Mutations in a nanobody designed against a Cohaesibacter DUF3617 protein

A phenylalanine set among polar strand residues marked the binding site on the target, a DUF3617 family protein from Cohaesibacter. All structures and outcomes below were computed, and none was tested experimentally.

Target sequence: MASLLKATLLLFGLMGLMTTSVAAQSESCVQSRTIGNWENPFAGNRSDLTKLEVRAICNDQTVPHIQIKAYTACAPRDCTWGRSIAHRFDDTSFQVSYRTFFAKRTVTVSINGKRMDAQVFDDYHDRRKPDEMRKFVLWKK

Starting nanobody: QVQLVESGGGLVQAEGSLRLSCLVSGDFFSIYLLGWYRQAPGKQREFVARIFNFGFTTYADSVRGRFTISKDNSKKTLYLQMGSLQPEDTAVYYCRLYSGREYWGQGTQVTVSS

Numbering runs sequentially along each chain, without an antibody scheme. In the starting model, all three nanobody CDR loops met target Phe89, while CDR2 also covered the strands bearing target Thr108 to Gln119. Each mutation was made in the nanobody and judged against the reference, the best design up to that point.

1. With Arg50Leu, the nanobody was predicted to bind far less readily. Arg50 in CDR2 had hydrogen-bonded to target Thr92, Ser93 and Ser110, and the variant could not be placed reliably. A leucine side chain cannot donate hydrogen bonds, which probably left this hydroxyl cluster without its partner.

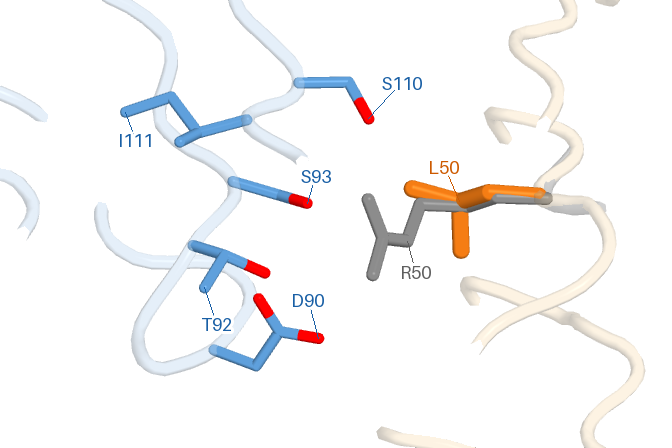
Arg50Leu laid onto the reference pose near target Thr92, Ser93 and Ser110, with the old side chain gray, the new one orange and target residues blue. These views use one predicted model apiece and draw its polar contacts as dashes; the text follows the consensus of the predictions, so the two can differ.

2. As for Phe52Leu, modelled binding ended up far worse. This CDR2 ring had lain against target Phe89, Ser93, Thr108 and Ser110, and no dependable arrangement emerged without it. Leucine is also hydrophobic, but may be too small to span these strands.

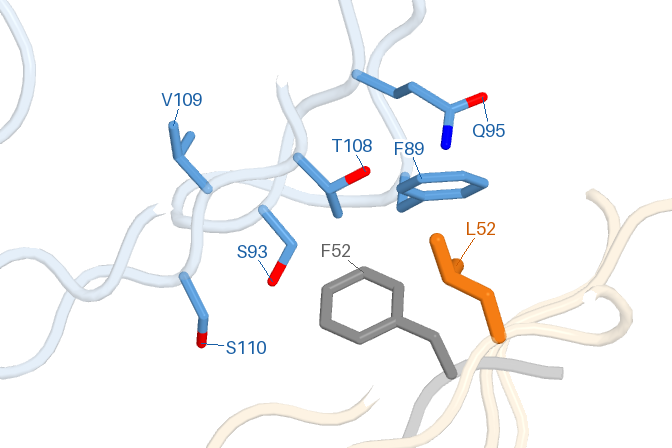
Phe52Leu with target Phe89, Ser93, Thr108 and Ser110.

3. The binding prediction for Phe56Tyr was a large loss. Phe56 in CDR2 had rested on target Thr108, Asp117, Ala118 and Gln119, whereas the variant's position was uncertain. Only a hydroxyl was added, suggesting little room for extra length or polarity.

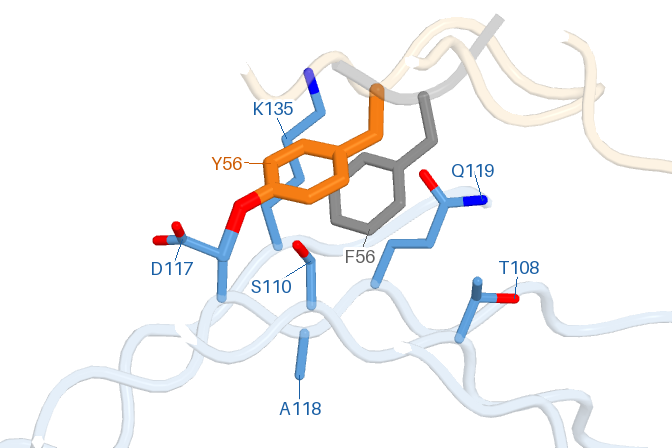
Phe56Tyr with target Thr108, Asp117, Ala118 and Gln119.

4. Carrying Phe56Leu, the modelled complex appeared less stable than the reference, though the drop was milder than with tyrosine. The placement was again unreliable. Leucine retained the nonpolar character but presumably covered less of the patch than the flat ring.

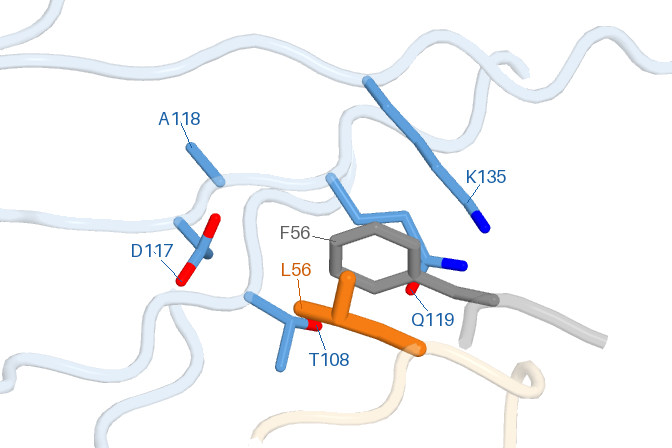
Phe56Leu with target Thr108, Asp117, Ala118 and Gln119.

5. With Thr58Lys, the nanobody was expected to bind far less readily. Thr58, at the end of CDR2, had hydrogen-bonded to target Ser110 and fitted against Asp117. Lysine gave no trustworthy binding geometry despite that nearby acid, so a short hydroxyl side chain seemed the better fit.

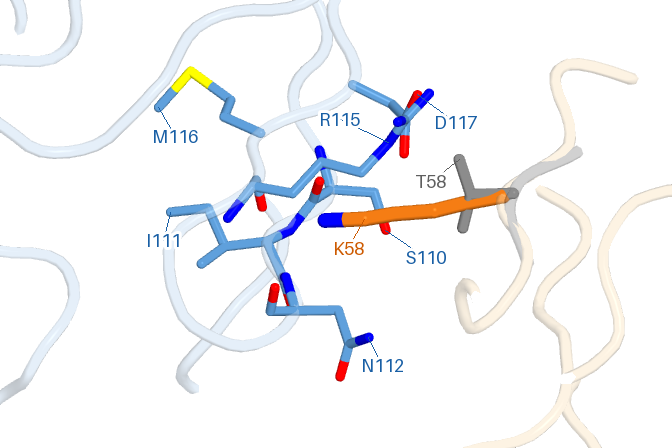
Thr58Lys laid onto the reference pose near target Ser110, Arg115 and Asp117.

6. As for Leu33Lys, predicted binding came out far worse. Leu33 in CDR1 had made a nonpolar contact with target Phe89, and the variant found no clear position. Burying a charge beside that ring was probably costly.

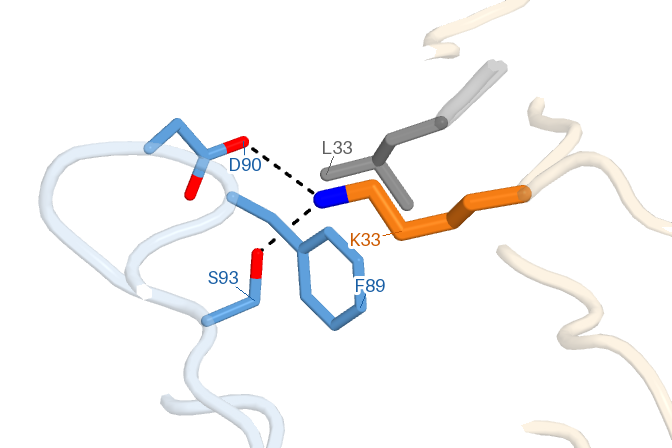
Leu33Lys with target Phe89, Asp90 and Ser93.

7. The computed binding call for Tyr98Ile was a gain, and the variant became the reference. In CDR3, isoleucine touched target Phe89 and Asp90 just as tyrosine had. Nanobody Ile31 newly reached target His87 and Phe89, and nanobody Asn53 hydrogen-bonded to target Gln95. Nanobody Phe47, Arg50 and Phe54 lost contact with target Asn112, Thr92 and Thr108, respectively. The smaller side chain may have let the loops settle more closely around Phe89.

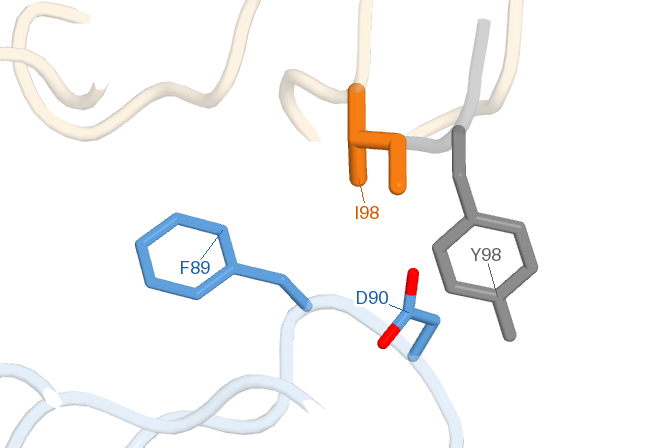
Tyr98Ile with target Phe89 and Asp90.

8. Carrying Ile31Thr, the predicted complex appeared more stable than the reference and replaced it. This CDR1 position kept target Phe89 but released His87. Nanobody Phe47 regained target Asn112, Arg50 regained Thr92, and Arg64 lay against Arg115. The nanobody's Asn53 bond to target Gln95 disappeared, as did its Phe54 contacts with Gln95 and Thr106. Restoring the Arg50 network may have outweighed these losses.

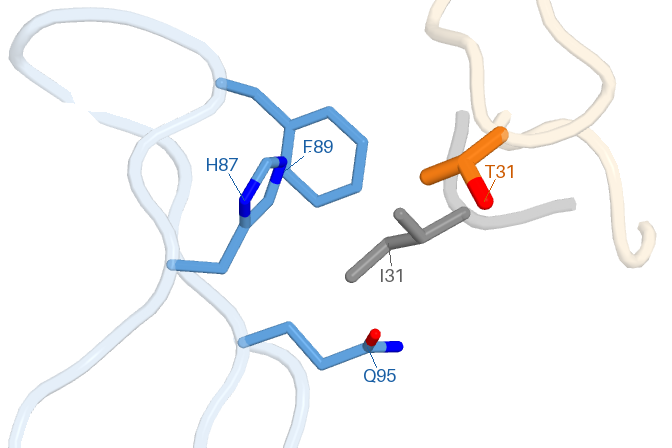
Ile31Thr with target His87, Phe89 and Gln95.

9. With Phe54Tyr, modelled binding became far less favorable. The CDR2 ring moved from target Thr108 to Gln95, Thr106 and Phe121. Nanobody framework residue Arg64 lost its salt bridge to target Asp117 and its contact with Arg115. The hydroxyl may have shifted the loop in this background, although the contacts did not establish the cause.

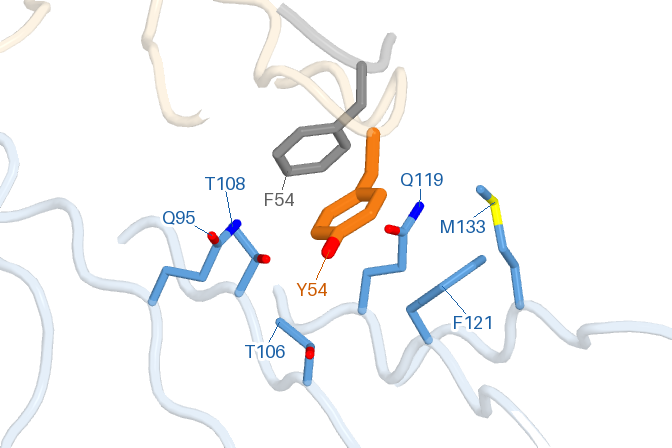
Phe54Tyr with target Gln95, Thr106, Thr108 and Phe121.

10. As for Arg50Asp, Phe52Leu, Phe56Tyr and Ile98Ser together, predicted binding ended up far worse, without a reliable docking geometry. The mutations at 52 and 56 had each been unfavorable alone. Aspartate also reversed the charge facing the target's hydroxyl cluster, and serine removed nonpolar bulk beside target Phe89.

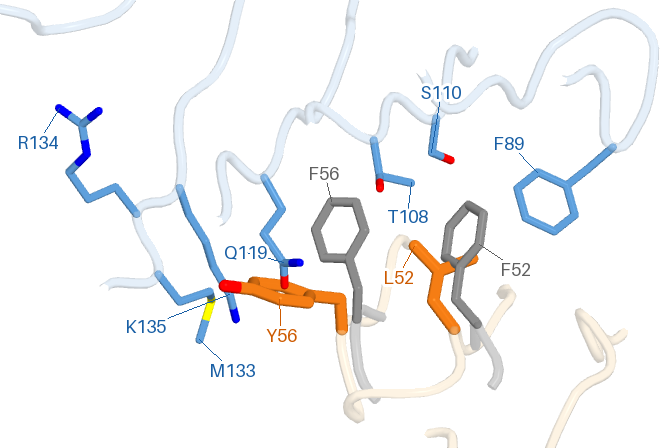
Phe56Tyr and Phe52Leu laid onto the reference pose near target Phe89, Thr108, Ser110 and Gln119.

11. The binding prediction for Ile98Arg was a large loss. Isoleucine had leaned on target Phe89, while the arginine variant could not be positioned with confidence. As at position 33, a long, charged side chain seemed ill suited to that ring's surroundings.

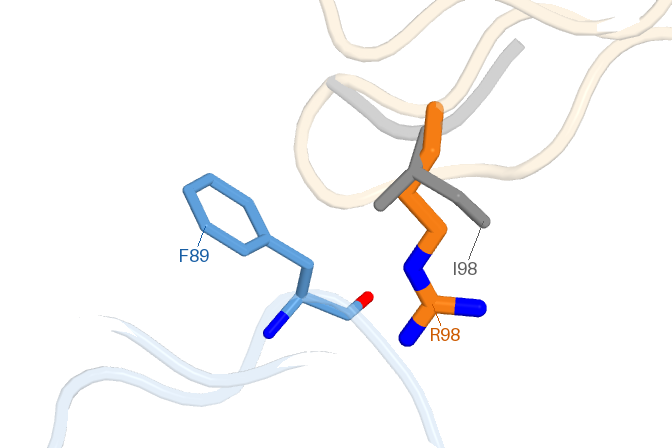
Ile98Arg with target Phe89.

12. Carrying Phe52Ile, Phe54Tyr, Arg96His and Ile98Pro, the modelled complex appeared far less stable than the reference, and its geometry was uncertain. The variant gave up the ring at 52 and altered the contacts with target Thr108 and Phe89 at 54 and 98. Histidine, shorter and mostly neutral, was unlikely to preserve the salt bridge from CDR3 Arg96 to target Asp90. The individual effects could not be separated.

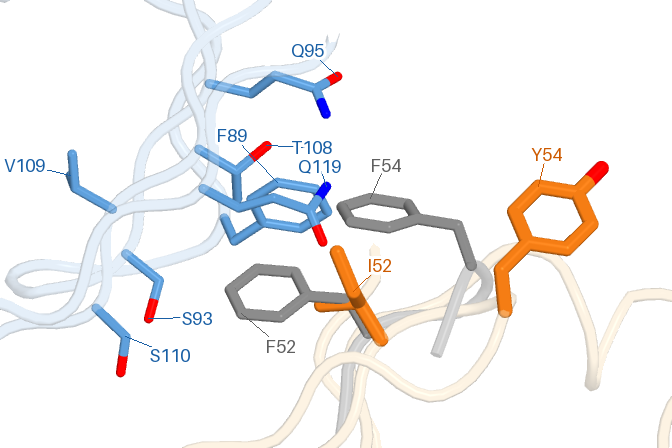
Phe52Ile and Phe54Tyr laid onto the reference pose near target Phe89, Gln95, Thr108 and Ser110.

13. With Tyr32Lys, Phe52Arg, Thr58Phe and Ile98Pro, the nanobody was predicted to bind far less readily and had no well-defined placement. Tyr32 in CDR1 had only grazed target Phe89. Putting a charge at 52 and removing the hydroxyl that bonded to target Ser110 were likelier causes, though neither was isolated.

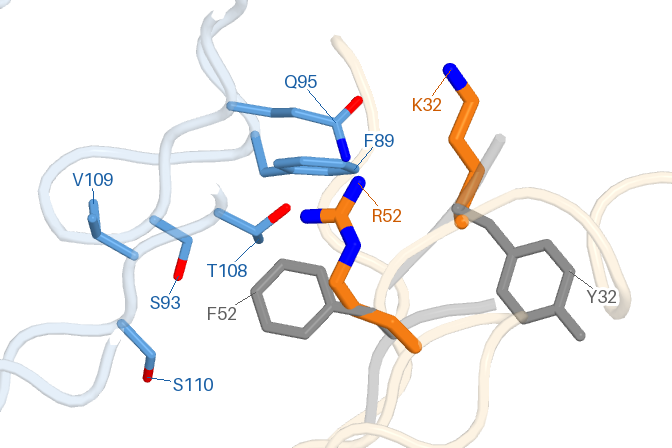
Phe52Arg and Tyr32Lys laid onto the reference pose near target Phe89, Ser93, Thr108 and Ser110.

14. As for Tyr32Leu, Leu33Glu, Phe54Glu and Phe56Tyr, expected binding was far worse, and the interface was left unresolved. Two acids replaced hydrophobic residues that had touched target Phe89 and Thr108. They may have contributed, but Phe56Tyr alone had already produced a large predicted loss.

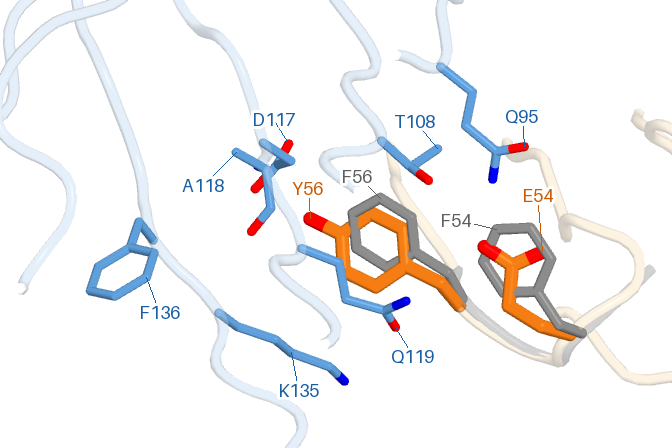
Phe56Tyr and Phe54Glu laid onto the reference pose near target Gln95, Thr108, Asp117 and Gln119.

15. The computed binding call for Phe29Gln was essentially no change, and the reference was retained. Neither side chain at this CDR1 position made a consistent target contact, which probably explained the tolerance.

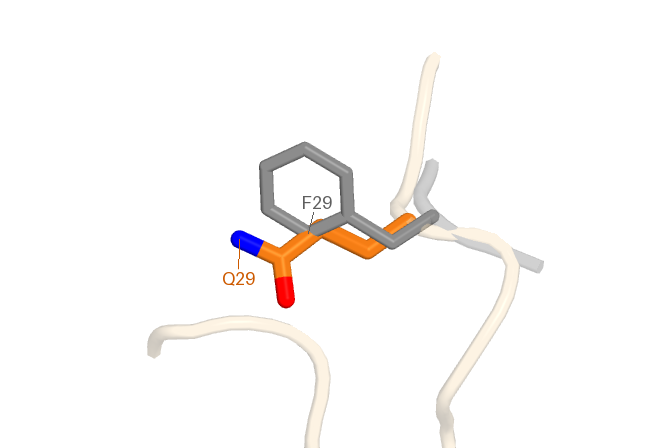
Phe29Gln, with no target residue close enough to be drawn.

16. Carrying Thr31Asp, Arg50Ser, Thr58Gln and Arg96Lys, the predicted complex appeared far less stable than the reference, with no credible arrangement. Both hydrogen-bonding partners of target Ser110 changed, and serine was probably too short to replace arginine. An acid also arrived beside target Phe89. Lysine kept the charge facing target Asp90, but its own effect remained unknown.

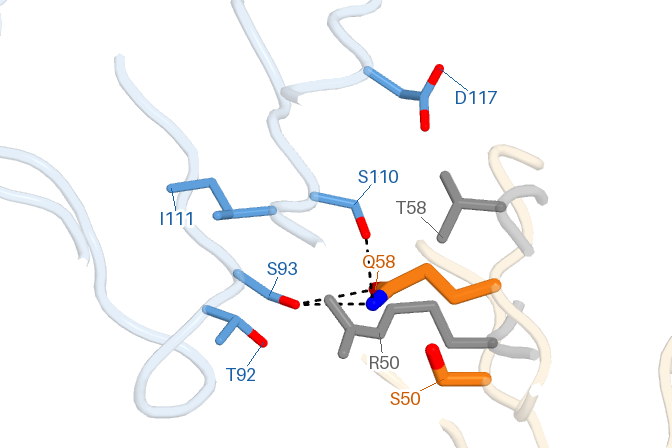
Thr58Gln and Arg50Ser with target Thr92, Ser93, Ser110 and Asp117.

17. With Phe29Gln, Leu33Pro, Phe54Tyr and Gly55Asp, the nanobody was predicted to bind more readily, and the variant became the reference. Gln29 stayed clear of the target, and Pro33 kept the nonpolar contact with target Phe89. Tyr54 traded target Thr108 for Met133, while Asp55 in CDR2 only brushed target Lys135. Nanobody Arg50 gained a hydrogen bond to the target Ile111 backbone, and Ile98 touched target Asp90 again. The salt bridge from nanobody Arg64 to target Asp117 was lost, as in variant 9, so its loss alone was unlikely to explain that result. The accompanying mutations may have reshaped the loops to accommodate Tyr54, but no single one could be credited.

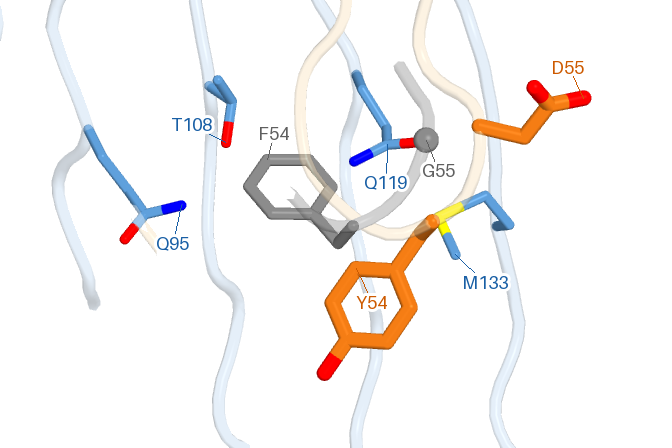
Phe54Tyr and Gly55Asp with target Gln95, Thr108, Gln119 and Met133.

Variant 17 was the best design overall, carrying Phe29Gln, Ile31Thr, Leu33Pro, Phe54Tyr, Gly55Asp and Tyr98Ile. It was predicted to bind far better than the starting nanobody, through a confidently modelled interface.

Final nanobody: QVQLVESGGGLVQAEGSLRLSCLVSGDFQSTYPLGWYRQAPGKQREFVARIFNYDFTTYADSVRGRFTISKDNSKKTLYLQMGSLQPEDTAVYYCRLISGREYWGQGTQVTVSS

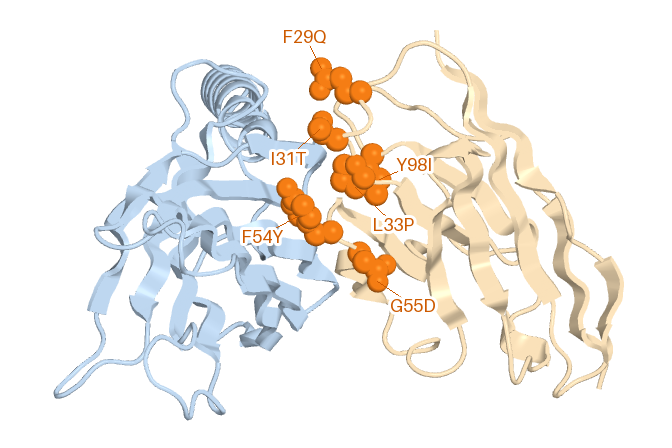
The final complex, with the target pale blue, the nanobody pale orange and side chains differing from the start as orange spheres.

The predictions favored a nanobody that surrounded target Phe89 with uncharged side chains: phenylalanine at 52, leucine or proline at 33, isoleucine over tyrosine at 98, and threonine over isoleucine at 31. They favored Arg50 and Thr58 as hydrogen-bond partners for the target's Thr92, Ser93 and Ser110 cluster, and Phe56 over the patch formed by target Thr108 and Asp117 to Gln119. Nanobody Arg96 paired with target Asp90 in the best design, although it was never mutated alone. Position 29 tolerated glutamine, while tyrosine at 54 depended on its context. The changes to avoid, on these predictions, were positive charges at 33, 58 or 98, leucine in place of Arg50 or either ring at 52 and 56, and an added hydroxyl at 56.